# A helical minibinder against a UPF0235 protein

The starting design, a 93-residue minibinder, lay across strands and loops of the UPF0235 protein F1847_02835 from Thermodesulfobacterium.

Target sequence: MVLEVKVHPEKKKDRVLGYKLPNFLEVELRAKPQNNQANEALKQLLSTIFKISEGQIKIIKGKTQPKKLVNLEGLDQSQFEVYIKKFLKKE

Starting design: DKKRYKLYQKAKNIMKKSKNIEEIKKNILKVFKIFNDKKTASIGLQFMPDIFDNFKLSKEEKMEVVKLFIDYAKKFGEKDMEEFLKEELKKLQ

Modelled complex:
Amino acid sequence: MVLEVKVHPEKKKDRVLGYKLPNFLEVELRAKPQNNQANEALKQLLSTIFKISEGQIKIIKGKTQPKKLVNLEGLDQSQFEVYIKKFLKKE
Amino acid sequence: DKKRYKLYQKAKNIMKKSKNIEEIKKNILKVFKIFNDKKTASIGLQFMPDIFDNFKLSKEEKMEVVKLFIDYAKKFGEKDMEEFLKEELKKLQ
């Protein structure tokens, strides 16, 4: 699926702030705003949320911007909300 | 917002009526009219993986679909989307 993500770097922990259907997610990351560090931390968080490998995650657009477009290979859009809700229950 | 999700559901229902590749291609164009600006282009692009998940397409049919999404990205000057879609097309070749 294709995911819109808004990233807030340099926070206390990696977490989900919220989501909007069909494909929007807002997150906080501990990582610094430098594009490689925040982008790697984002892939790790998305891998944990959606139970996919980092190799299945590609940043399409916004590599240097807080608002990013991301491809999640092997994730059906119908699974998006299910995985987010499961992740939020464990936090 | 709530309007974006309602439009997404409407477009899904349009695509569900497709019975063959020619109807898929016609209905893709209707979906592009629903998501016709930069603010909604990410939702429009979501229909490419949705189509691949919901329809059994040949390799050549998948390439035809990707080419329609390349033209879609070009209309908005979405060069990063266009480059992503061109790479997806190469993977099918």

All structures and binding outcomes described here were computed rather than measured.

Binder helix 1 laid Y5 and Y8 against the target loop containing P22. Helix 3 met target M1, V2 and E4, while helix 5 covered target I60, K61, L69 and N71. Each new design was made from the best so far, called the parent, and its edits were kept only if predicted binding improved.

## Y5W

Binder Y5, in helix 1, rested against target L21 and P22. When binding was modelled for Y5W, the result was rough parity with the parent. The larger ring kept those contacts and reached target Q77, but binder Y8 lost its hydrogen bond to Q77 and binder Q46 its packing there. Gains and losses may have cancelled.

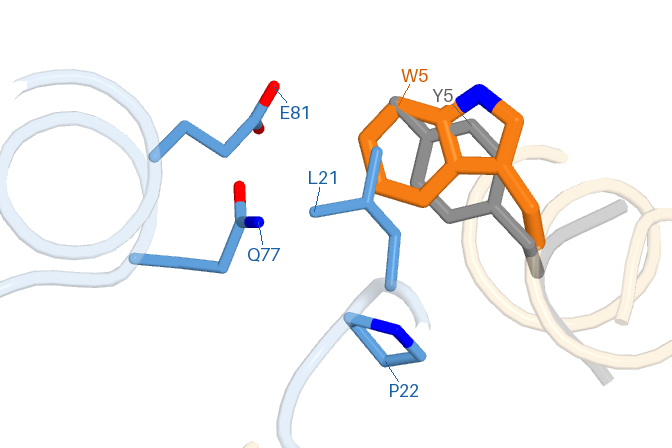
Y5W with target L21, P22, Q77 and E81, showing the old side chain in gray, the new in orange and target residues in blue. These views use one predicted model apiece and draw its polar contacts as dashes; a bond that most other predictions lack is treated as absent in the text.

## M81I

Binder M81, in helix 5, touched target L69. The M81I design was predicted to associate more readily than the parent, and replaced it. Isoleucine still met L69, while binder F84 reached target K58 and binder R4 hydrogen-bonded to target N23. A less flexible, branched side chain may have seated the helix better.

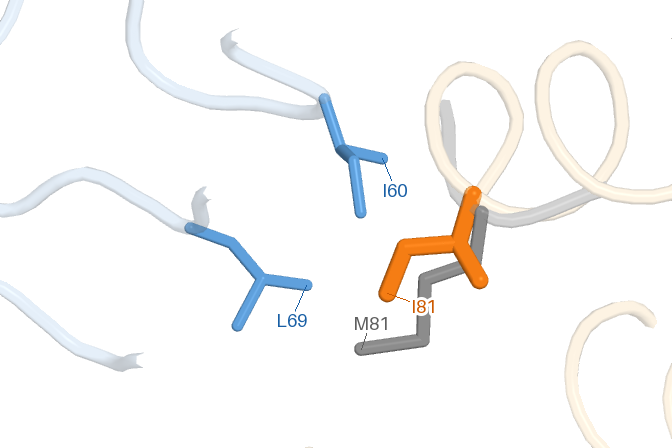
M81I with target I60 and L69.

## S42L

Binder S42, in helix 3, hydrogen-bonded to target E4 and, through its backbone, to target N23. Placed in the parent, S42L shifted predicted binding sharply for the worse. Leucine kept the backbone bond and pressed against target E4 and L69, probably crowding a carboxylate that had lost its hydroxyl partner.

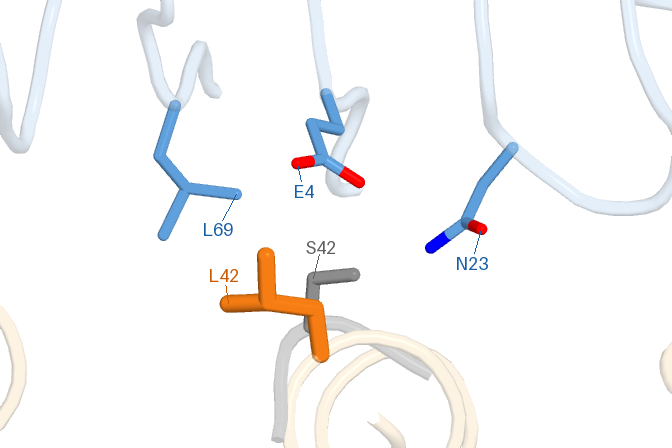
S42L with target E4, N23 and L69.

## R4F+Y8F+S42G

In helix 1, binder R4 bonded to target E4 and N23, and Y8 met target P22 and Q77; binder S42 also engaged E4. The computed result for R4F+Y8F+S42G was a loss of binding relative to the parent. F4 made no lasting contact, F8 kept only P22, and G42 merely grazed the target. The missing polar bonds probably mattered, though no single edit could be blamed.

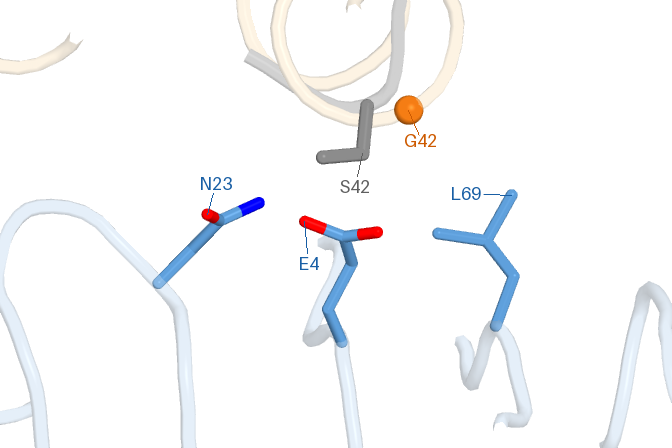
S42G with target E4, N23 and L69.

## D1S+D37S+F76L

Binder D1 brushed target K20, whereas binder D37, in a loop, and F76, in helix 4, had no regular target partner. The edited design was predicted to associate more readily and became the parent. S1 only grazed target K20 and L21, the other sites stayed clear, and binder R4 lost its bond to target N23. These contacts did not explain the gain.

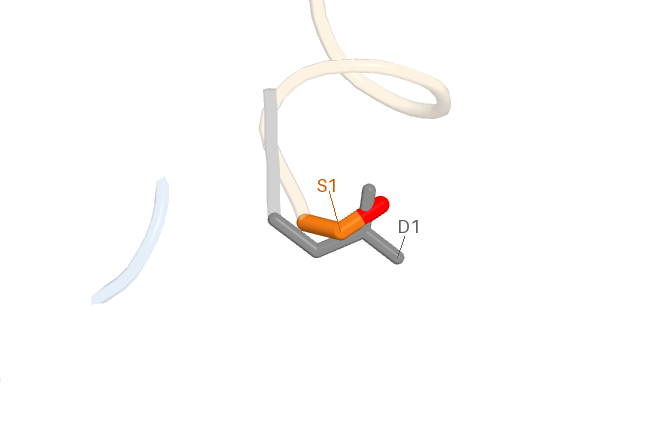
D1S, with no target residue near enough to draw.

## M63Q

Binder M63 lay in helix 4, off the interface. M63Q left predicted binding about where it was. Glutamine likewise found no target partner, which probably explained the indifference.

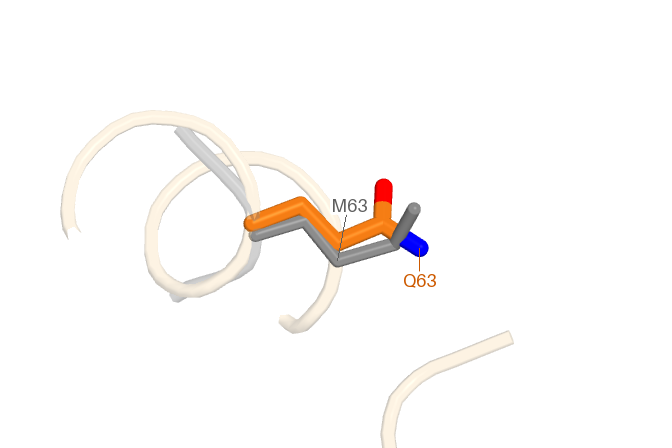
M63Q, with no target residue within drawing range.

## K12R+P49I+E78A

Binder K12, in helix 1, had no settled target contact; P49, in helix 3, touched target M1; and loop residue E78 formed a salt bridge with target K61. Modelling the three edits gave a large loss of binding. No reliable pose emerged. Removing the bridge or reshaping helix 3 could have contributed.

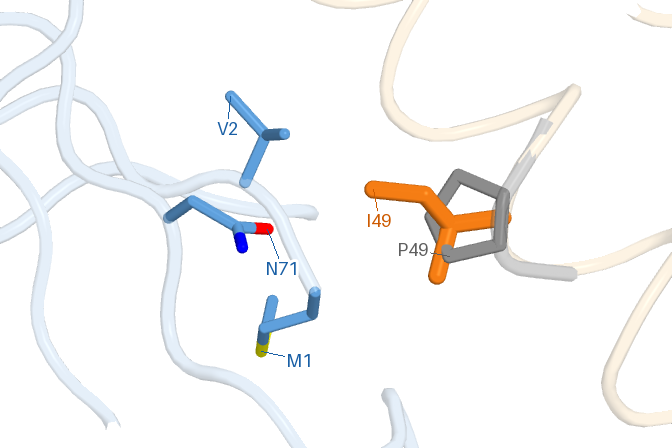
P49I with target M1, V2 and N71.

## R4E+K12W+Q46E

Binder R4 now only brushed target E4, and binder K12 stood clear. Binder Q46, in helix 3, touched target M1 and Q77 and hydrogen-bonded to the backbone of target V2. The edited design was predicted to associate far less readily than the parent and could not be placed with confidence. Glutamate lacks glutamine's hydrogen-bond donor, and the acid at binder position 4 may have repelled target E4, but neither effect was isolated.

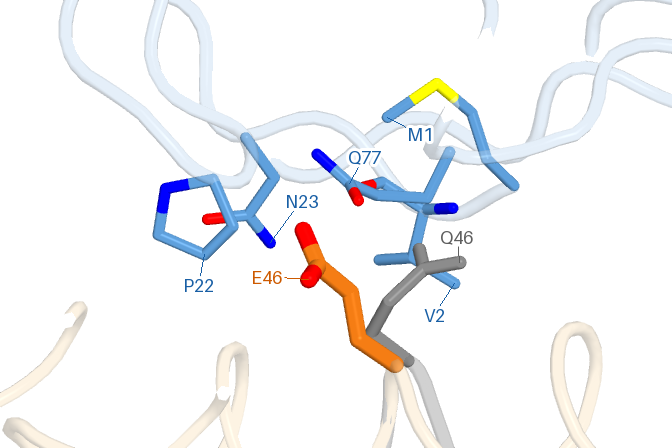
Q46E, laid onto the earlier design's pose, with target M1, V2, P22, N23 and Q77.

## Q9L+A11G+K16E

Binder Q9, A11 and K16 belonged to helix 1, and none consistently touched the target. Together, the edits shifted predicted binding favorably and were carried forward. The new residues also stayed off the interface, so contacts offered no explanation; an effect on the binder's fold or charge was possible.

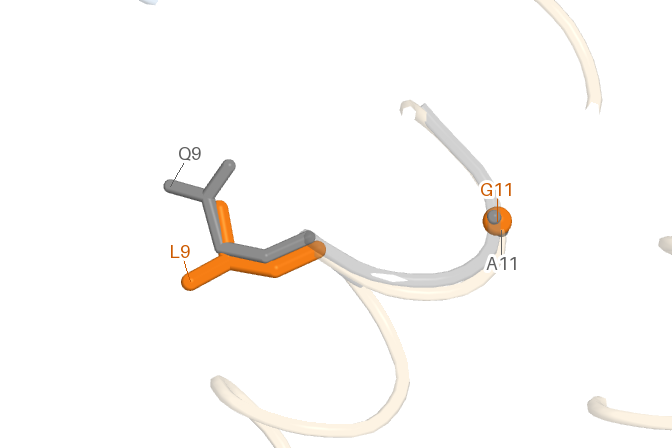
Q9L and A11G, with no target residue close enough to show.

## E23D+D53K+M63Q

Binder D53, in helix 3, sat near the like charge of target D76, while binder E23, in helix 2, and M63 lacked target partners. The computed outcome of these edits was near parity with the parent. K53 formed a salt bridge with D76, but such a pair may barely repay the cost of displacing water.

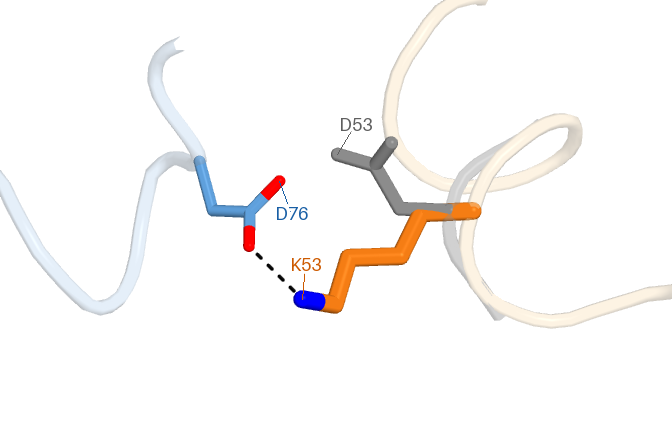
D53K with target D76.

## M15I+D50M+F52L

In helix 3, binder D50 grazed target Q77; binder F52, and M15 in helix 1, made no lasting target contact. The edited design was expected to associate about as readily as the parent. None of the new residues engaged the target. Changes elsewhere may have balanced out: among them, binder Y5 bonded to target E81 while binder P49 left target M1.

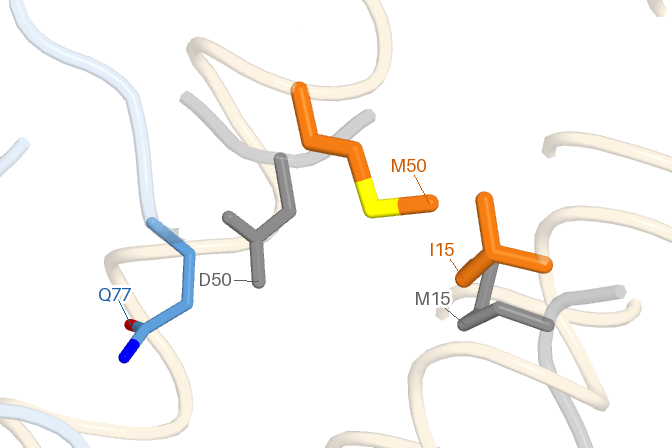
D50M and M15I with target Q77.

## Y8H+E78K+F84Y

Binder Y8 met target P22 and Q77, binder E78 paired with target K61, and binder F84, in helix 5, covered target K58, I60 and N71. Placed in the parent, the edits greatly weakened predicted binding. No dependable pose remained. Lysine facing K61 could have been repulsive, though either altered ring might also have contributed.

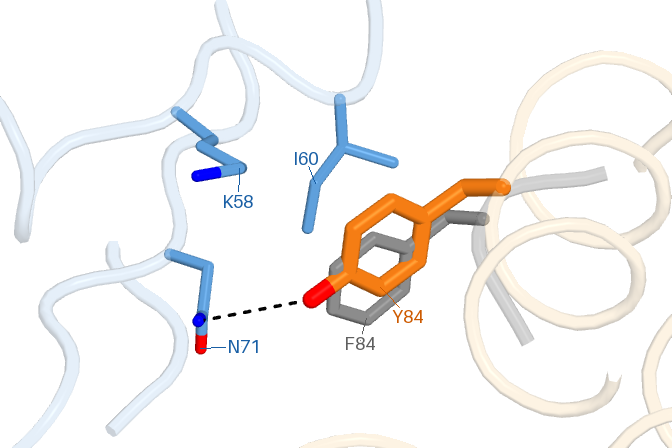
F84Y with target K58, I60 and N71.

## I43M+E78L+F84M

Binder I43, in helix 3, touched target P22, while binder E78 and F84 held the patch around target I60 and K61. The modelled result of these edits was a large loss of binding. M43 kept P22, but L78 lost the salt bridge, M84 retained only I60, and binder D80 left K61. A loosened hold on that strand was the likely cause.

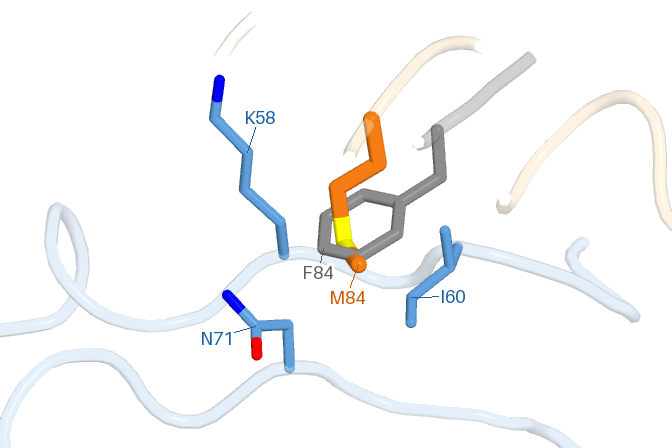
F84M with target K58, I60 and N71.

## Y8Q+S42L+F84L

Binder Y8 and S42 hydrogen-bonded to target Q77 and E4, respectively, and binder F84 lay over target I60 and its neighbors. The edited design was predicted to associate far less readily than the parent. Its pose was uncertain. S42L had been very damaging alone, so the cost of removing the rings remained unclear.

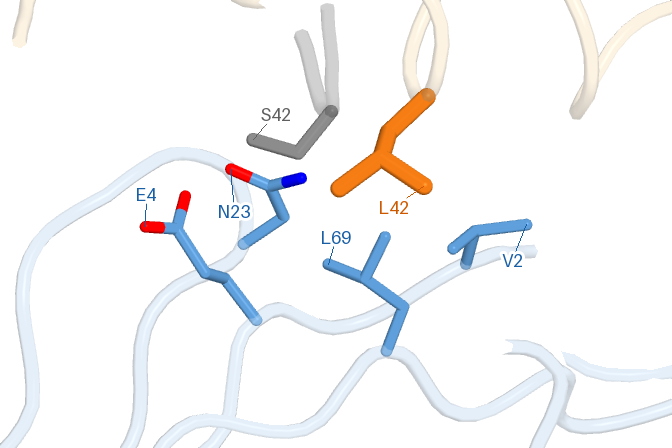
S42L with target V2, E4, N23 and L69.

## S58T

Binder S58 occupied a loop with no regular target contact. S58T left computed binding essentially unchanged. Threonine also stayed clear, its extra methyl group presumably having nothing on the target to meet.

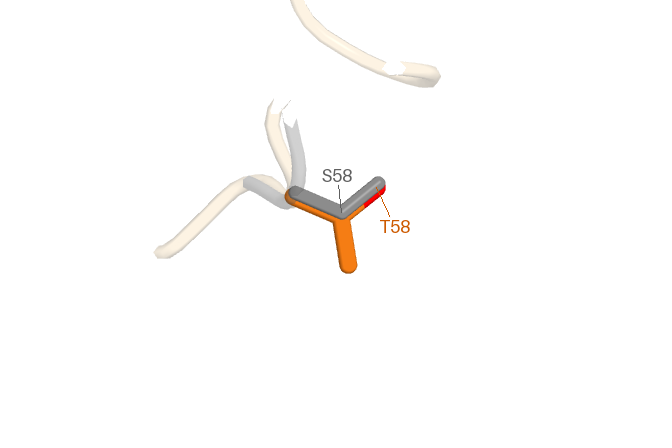
S58T, with no target residue near enough to draw.

## D53V+E78V+D80L

Binder D53 lay near target D76, while binder E78 paired with target K61 and D80, in helix 5, leaned on that lysine. Modelling these edits gave a large loss of binding. V53 touched D76 and L80 kept against K61, but V78 lost contact. Binder D50 bonded to the backbone of target Q77 yet approached the like charge of D76, and binder S42 lost its backbone bond to target N23. Stripping the acids from around K61 plausibly contributed.

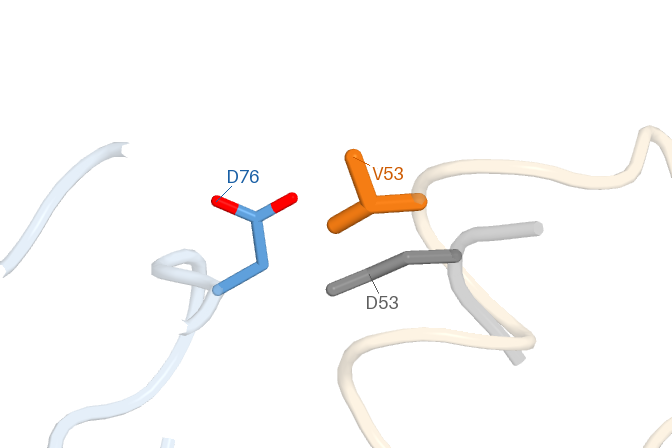
D53V with target D76.

## L45V

Binder L45, in helix 3, rested on target V2. The L45V design was predicted to associate less readily than the parent. Valine scarcely reached V2, and binder P49 lost target M1, suggesting that this site needed leucine's length.

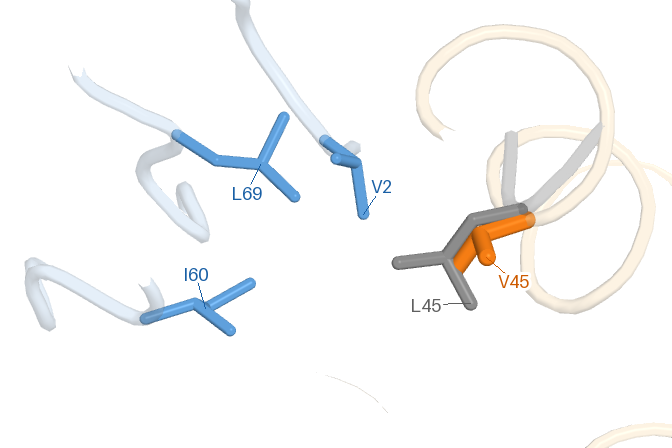
L45V with target V2, I60 and L69.

## The final design and the target's preferences

The best design carried D1S+Q9L+A11G+K16E+D37S+F76L+M81I. It was predicted to bind far better than the start, with a confidently modelled interface.

Final design: SKKRYKLYLKGKNIMEKSKNIEEIKKNILKVFKIFNSKKTASIGLQFMPDIFDNFKLSKEEKMEVVKLFIDYAKKLGEKDIEEFLKEELKKLQ

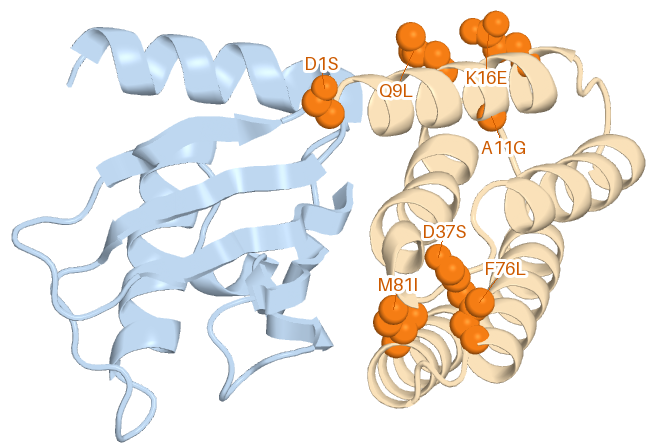
The whole final complex, with the target in pale blue, the binder in pale orange and side chains differing from the start as orange spheres.

The predictions favored a binder with nonpolar side chains fitted to the target's strands: L45 long enough to reach target V2, branched I81 on target L69, and aromatic F84 across target K58, I60 and N71. Binder Y5, Y8 and I43 covered target P22, with tryptophan tolerated at position 5. They also favored keeping matched polar groups: small S42 for target E4, the Q46 amide for the target V2 backbone, the Y8 hydroxyl for target Q77, basic R4 near target E4 and acidic E78 facing target K61. Of these binder positions, only 5, 42, 45 and 81 were edited alone, so the other preferences were less certain.

The predictions disfavored leucine at binder position 42, a shorter side chain at 45, and every combination that replaced Y8, E78 or F84. A new salt bridge to target D76 brought no evident benefit, whereas some grouped edits away from the interface helped while leaving its main contacts intact.